# Mutating a minibinder against a PARP-type domain protein

The surface covered by this 72-residue minibinder spans strands, loops and a helix, with aromatic side chains lying among charged ones. It belongs to a PARP-type domain-containing protein from Pseudomonadota. Every structure and binding outcome here was computed, and none was measured.

Target sequence: MNFSIKVRVPSRAEASAHLKQPGEAVIVDRKGPRWLIMLCPCGCGSELPVNLDRRTGPAWRLYESPKGASVYPSVWRDTDCKSHFIILRNKILLFGPRGDDWWLDEEELGESELRDRVLETLSAREQSIEEISDRIAGSVPWDVLRCCRKLCRNGKAIEGSDLSKGRFRRR

Starting binder: MKGTAEVKYNKEKKRVELILHAKNFSGKPKKQELILSVSTEKARKKAIQALVALAADLGIDELEDVIEKLKQ

Predicted complex (target, then binder):
């Protein structure tokens, strides 16, 4: 399924008029991104407010590049359809019965190069996927995670336990 | 967000069976049951992508063994 940001608006009240198809989104931008308002990809018609503003609480991260927009982590609804999905480079991976779309190409240009950059970015101090991604221009957390897990399998990195899950350090 | 998984690789039915447990940002518990087909090469590739993404998203270590088995 495709993900598309239709427009940026200064007010959340303006978002609904732009949302016509599942997977369409509007960014509410007021001194920076505040919300990503999207139609639920399952087709139930719900408008989903995805918080982008870390000042107001826990927030998702929006990544934009010429290859498309990505959001990290996944969205998992509490209500109604209980949709659970990932947004990566203008594609939606919708988990469950409605999510049969093939969307991820396993072979991406420069993955070994990205893995080398990730290894160089690791240190003795743990870092989250988001922190590592912020230090590598053009990277998104989903790709950084794949690199980190491969480095762990190769014995070059260590993932934290318990409260430090999703954080990585150099071995 | 942090979670756990109960995972079963059902070779006879050619599928991965998951029960996911997590908490949302507010600490409210969430549960999801998923069945991922691995009956075709295309389905297997999709299942691997979904398992990798879920492992990352929920901080689940339990999925690594199944991911490796599916990659052969």
């Amino acid at each position: 399924m495709n993900f598309s940001i239709k427009v940026r608006v200064p007010s959340r009240a303006e978002a609904s008029a732009h949302l016509k198809q599942p997977g369409e989104a509007v960014i509410v931008d007021r001194k920076g991104p505040r919300w990503l308002i999207m139609l639920c990809p399952c087709g139930c018609g719900s408008e989903l407010p995805v918080n982008l503003d870390r000042r107001t609480g826990p927030a998702w991260r929006l990544y934009e590049s010429p290859k498309g927009a990505s959001v990290y982590p996944s969205v998992w609804r509490d209500t109604d359809c209980k949709s659970h999905f990932i947004i990566l480079r203008n594609k939606i991976l919708l988990f469950g019965p409605r999510g049969d779309d093939w969307w991820l190409d396993e072979e991406e240009l420069g993955e070994s190069e990205l893995r080398d950059r990730v290894l160089e970015t690791l240190s003795a101090r743990e870092q989250s996927i988001e922190e590592i991604s912020d230090r590598i221009a053009g990277s998104v957390p989903w790709d950084v995670l794949r690199c980190c897990r491969k480095l762990c399998r190769n014995g070059k990195a260590i993932e934290g336990s318990d409260l430090s899950k999703g954080r990585f350090r150099r071995r | 967000m942090k979670g756990t998984a109960e995972v079963k690789y059902n070779k006879e039915k050619k599928r991965v069976e998951l029960i996911l447990h997590a908490k949302n940002f507010s600490g409210k518990p969430k549960k999801q049951e998923l069945i991922l087909s691995v009956s075709t090469e295309k389905a297997r590739k999709k299942a691997i992508q979904a398992l990798v993404a879920l492992a990352a998203d929920l901080g689940i270590d339990e999925l690594e063994d199944v991911i490796e088995k599916l990659k052969q």

In the starting model, the binder's strands lay against target W76 and F95, a loop reached target W60, and the first helix met target S74, L104 and W142. Each design was built on, and compared with, the current lead, meaning the best so far.

## Design 1: Q32M, D57G

The variant with Q to M at position 32 and D to G at position 57 was predicted to bind less strongly. Both original residues had hydrogen-bonded to target H84, and D57 also to target S74. Neither replacement offers those polar groups, a plausible cause, although the variant could not be placed reliably.

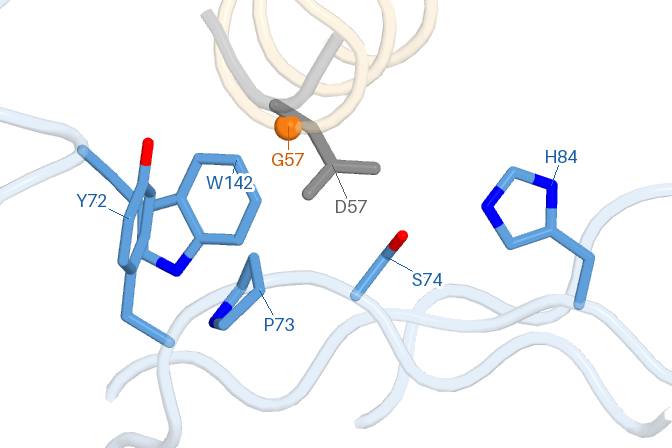
D57G near target S74, H84 and W142, with the old side chain gray, the new one orange and target residues blue. These views use one predicted model apiece and draw its polar contacts as dashes; the text counts only contacts that most of the models share.

## Design 2: F25L, K46V, Q49I

Predicted binding was severely impaired by F to L at position 25, K to V at position 46 and Q to I at position 49. Binder F25 had touched target P58 and W60, K46 had met target D101 and W102, and Q49 had hydrogen-bonded to the target's L104 backbone. Losing charge and a hydrogen bond may have hurt, but the new arrangement was too uncertain to tell.

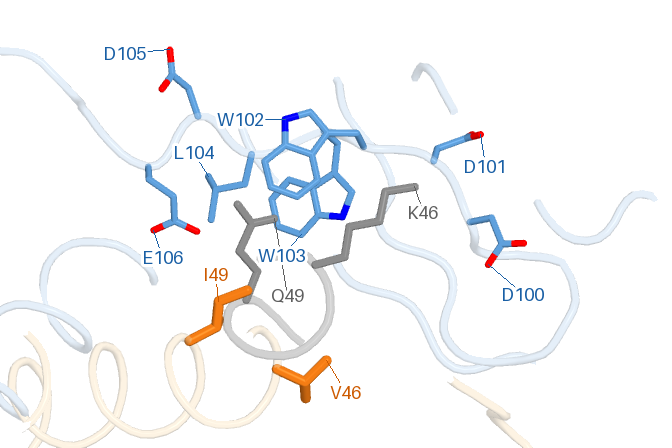
Q49I and K46V, overlaid on the earlier pose, near target D101, W102 and L104.

## Design 3: S26Q, L34I

With S to Q at position 26 and L to I at position 34, the binder was expected to bind better. The longer Q26 reached target W60, where serine had no steady contact, while I34 retained the strand's contact with target F95. The binder also shifted, so the credit could not be divided. This became the current lead.

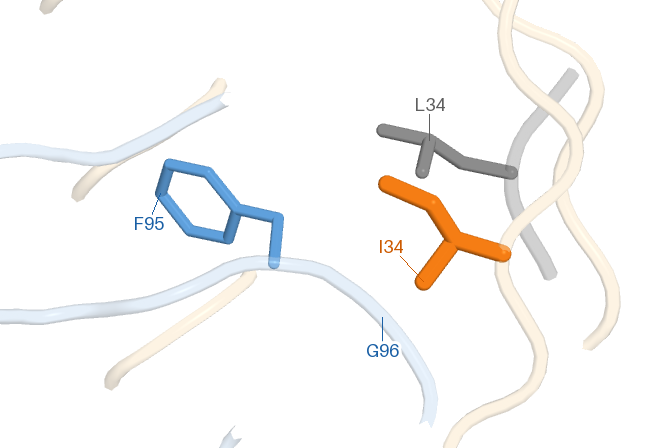
L34I beside target F95 and G96.

## Design 4: K2Q, F25L, A55S

The binder received K to Q at position 2, F to L at position 25 and A to S at position 55. Predicted binding improved. Q2 gained a contact with target K165, and S55 grazed target R149. L25 met the same target residues as phenylalanine (P58, A59, W60 and P73), suggesting that this loop needed no ring. All three mutations were carried forward.

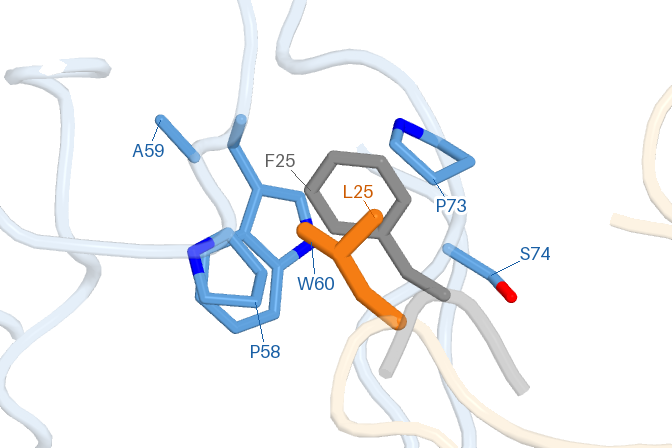
F25L among target P58, A59, W60 and P73.

## Design 5: Q2S, N24W

Q to S at position 2 and N to W at position 24 sharply lowered computed affinity. S2 lost hold of target K165. On the second strand, W24 traded hydrogen bonds to target D78 and the W76 backbone for one to the S74 backbone, plus extra packing. The bulky ring may have disturbed its neighbors, since binder K30 also lost a hydrogen bond.

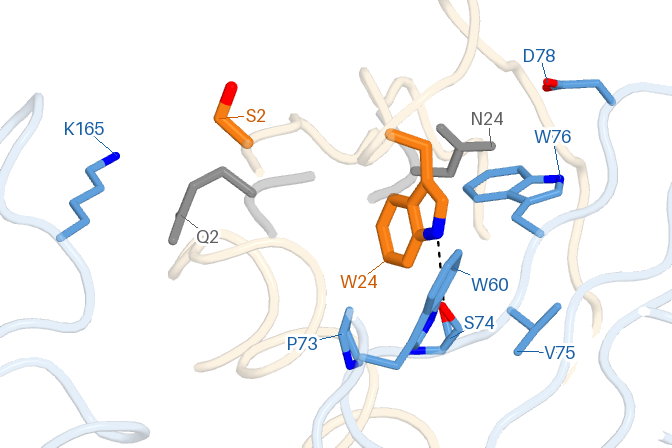
N24W and Q2S with target S74, W76, D78 and K165.

## Design 6: K30M, A53Y

Next came K to M at position 30 and A to Y at position 53, and predicted affinity rose. Alanine had only brushed the target, whereas tyrosine extended from the helix to target L88, L104 and W142 and hydrogen-bonded to D143. M30 stayed against target W76 and D78 but gave up lysine's salt bridge and hydrogen bond. Filling the space at 53 plausibly outweighed those losses. Both mutations joined the current lead.

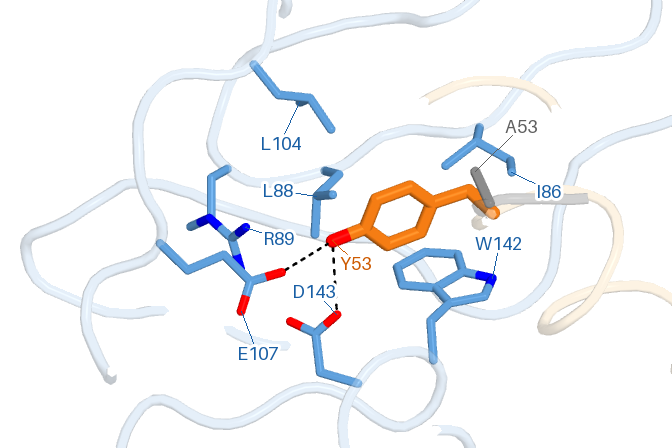
A53Y among target L88, L104, W142 and D143.

## Design 7: L25Y, D57R

The variant with L to Y at position 25 and D to R at position 57 was modelled as binding less strongly. Y25 kept most of the loop's contacts. The long, positive R57 lay against target Y72 and P73, abandoning aspartate's hydrogen bonds to target S74 and W142, which seemed the likelier cost.

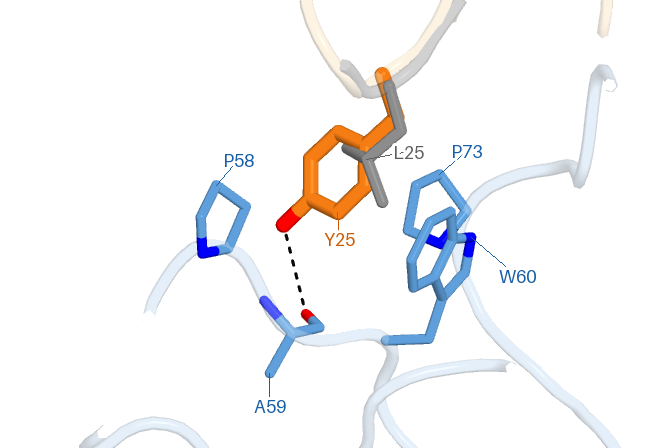
L25Y beside target P58, A59, W60 and P73.

## Design 8: Q32H, D57N

Predicted binding was impaired by Q to H at position 32 and D to N at position 57. H32 kept the hydrogen bond to target H84 but lost the one to the target's F95 backbone. N57 still bonded to target S74 and W142. The missing backbone bond or negative charge may have mattered, but such similar contacts explained little.

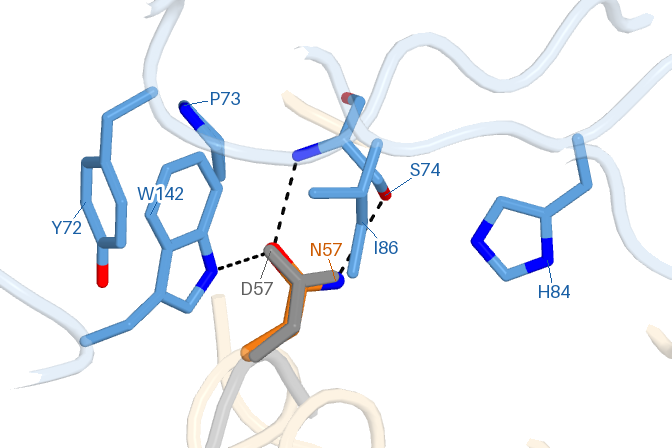
D57N near target S74, I86 and W142.

## Design 9: L20V, A50W, D57V

With L to V at position 20, A to W at position 50 and D to V at position 57, the binder was expected to bind far worse. V20 remained marginal, and W50 met target G99 instead of the hydrophobic patch alanine had grazed. V57 touched target W142 but could not supply aspartate's hydrogen bonds, a likely contributor.

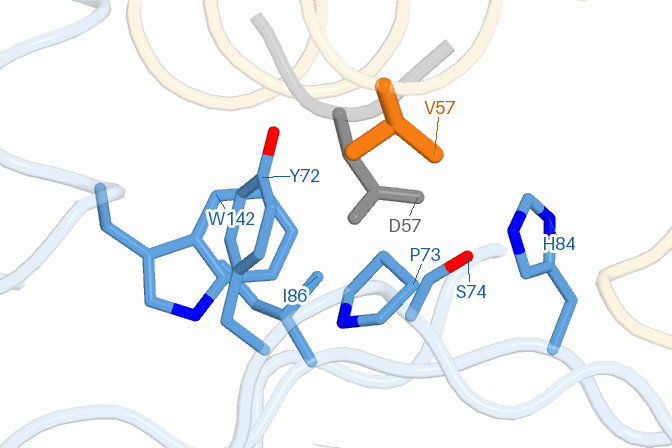
D57V near target S74, H84 and W142.

## Design 10: K28Q, L58D

The mutations were K to Q at position 28 and L to D at position 58. A large drop in predicted binding followed. Q28 stayed on target D78 and added a hydrogen bond. Position 58 left target W76 for a salt bridge with target K165, and the binder moved. An ion pair was apparently a poor substitute for covering the tryptophan.

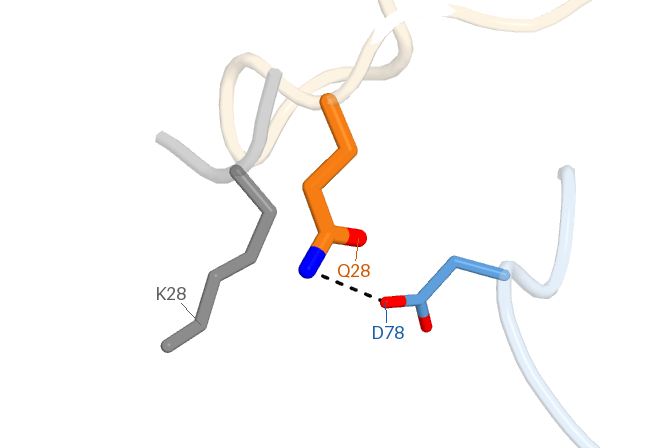
K28Q beside target D78.

## Design 11: L25I, D57E

L to I at position 25 and D to E at position 57 lowered computed affinity. I25 kept leucine's partners. E57 preserved the charge and the bonds to target S74 but lost target W142. Its extra carbon may have nudged the binder, which shifted and parted Y53 from target L88.

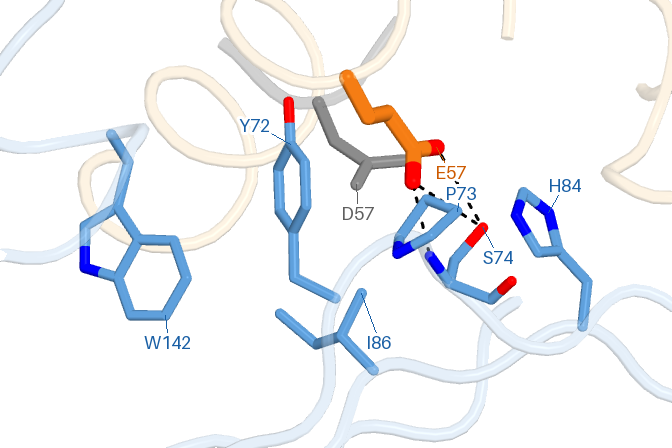
D57E near target Y72, S74 and W142.

## Design 12: K46W, D57L

Next came K to W at position 46 and D to L at position 57, and predicted affinity fell steeply. W46 exchanged a salt bridge with target D101 for contact with target L93 and W102. L57, though close to aspartate in shape, touched only target W142. The added hydrophobic packing apparently could not repay the lost polar bonds.

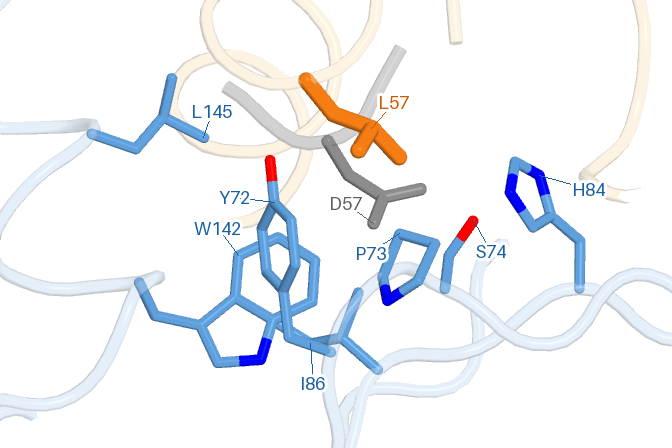
D57L near target S74, W142 and L145.

## Design 13: Q26L, K46R

The variant with Q to L at position 26 and K to R at position 46 was predicted to bind about as strongly as the current lead. L26 kept target W60 and added P58, while R46 swapped the salt bridge with target D101 for packing against target W102 and W103. Gains and losses may have cancelled. Neither mutation was kept.

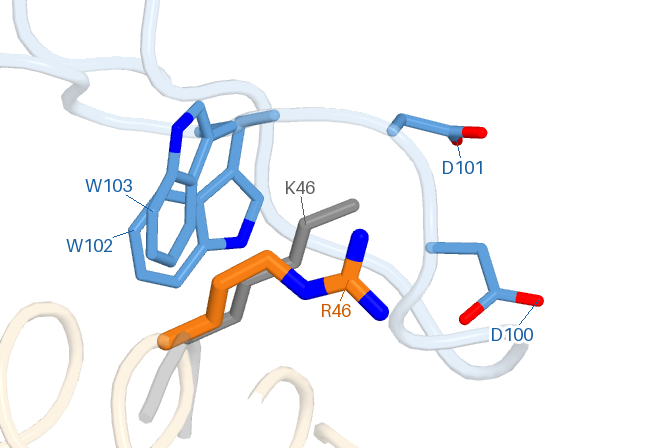
K46R beside target D101, W102 and W103.

## Design 14: L25V, K46H

Predicted binding was greatly impaired by L to V at position 25 and K to H at position 46. The smaller V25 lost target A59, and the shorter, mostly neutral H46 touched target D100 instead of pairing with D101. Binder Y53 and D57 also lost hydrogen bonds to target D143 and W142, respectively, suggesting a loosened helix.

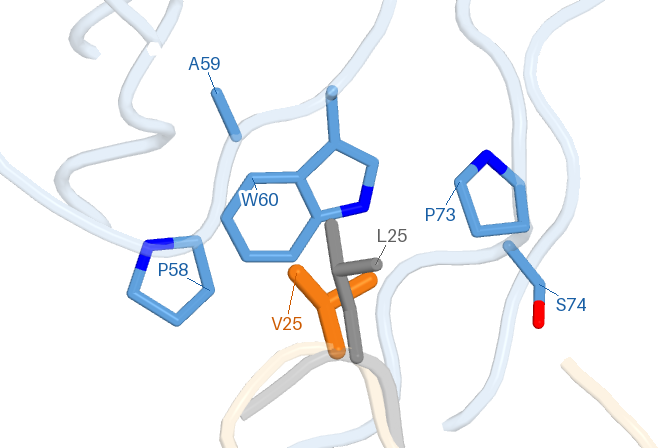
L25V among target P58, A59, W60 and P73.

## Design 15: A22I, A56Q, D57P

With A to I at position 22, A to Q at position 56 and D to P at position 57, the binder was expected to bind much worse. I22 pressed closer to target W76, but position 56 moved from target W142 to Y72, and P57 held no lasting contact. Proline lacks aspartate's bonding groups and can distort helices, which may explain why the binder shifted.

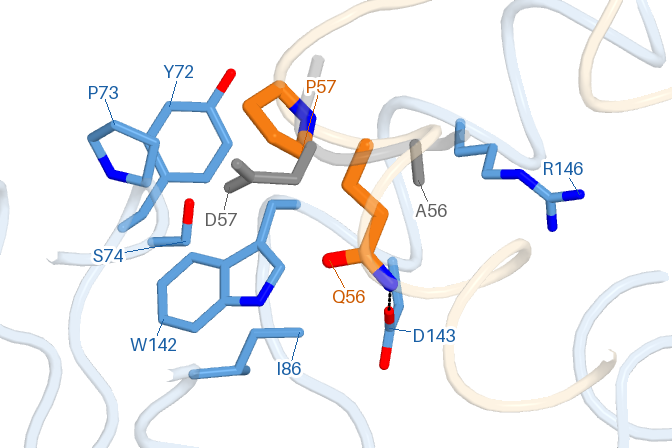
D57P and A56Q near target Y72, S74 and W142.

## Design 16: N24W, Q49M, L54W

The binder received N to W at position 24, Q to M at position 49 and L to W at position 54. Predicted binding suffered badly. Positions 24 and 49 lost their hydrogen bonds to the target backbone at W76 and L104. W54 still met target F95, but its bulk may have helped displace the binder.

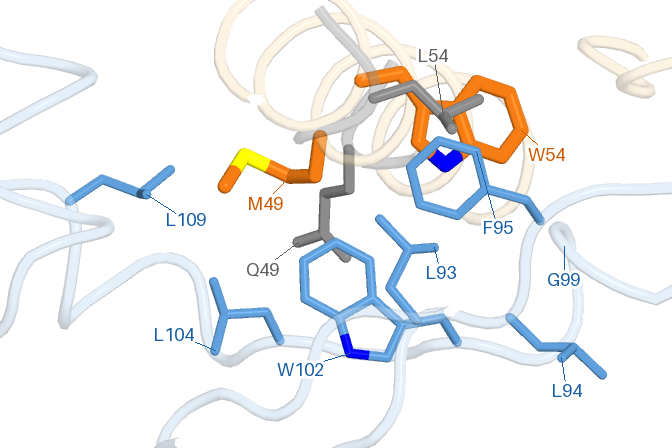
L54W and Q49M near target F95, W102 and L104.

## The resulting lead

Design 6 ranked best, with a confidently modelled interface and far better predicted binding than the start. It carried K2Q, F25L, S26Q, K30M, L34I, A53Y and A55S.

Final sequence: MQGTAEVKYNKEKKRVELILHAKNLQGKPMKQEIILSVSTEKARKKAIQALVYLSADLGIDELEDVIEKLKQ

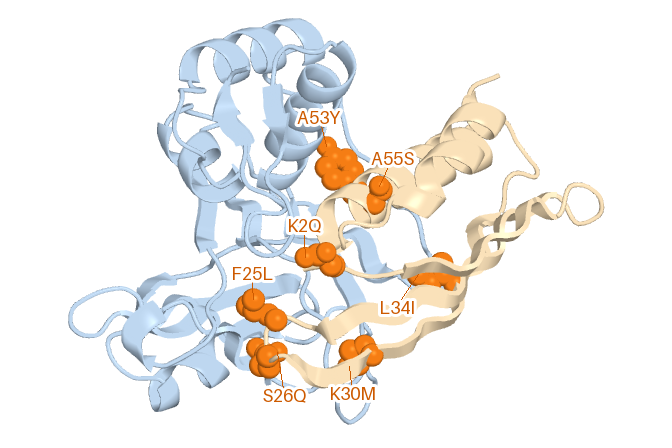
The final complex, with the target pale blue, the binder pale orange and side chains that differ from the start as orange spheres.

## What this target wants

Because mutations always came in groups, preferences at single positions are inferences. On the binder's first helix, the predictions favored aspartate at 57, bonded to target S74 and W142. Every design replacing it ranked lower, even with asparagine or glutamate. They also favored tyrosine at 53 reaching target D143, leucines at 54 and 58 on target F95 and W76, glutamine at 49, and a long, positive side chain at 46.

On the binder's strands and loop, they favored N24 and Q32 for hydrogen bonds to the target backbone, M30 and I34 against aromatic rings, and L25 with glutamine or leucine at 26 over target W60.

The things to avoid were a charge at 58, tryptophan at 24, 46, 50 or 54, and trading well-placed hydrogen bonds for bulk.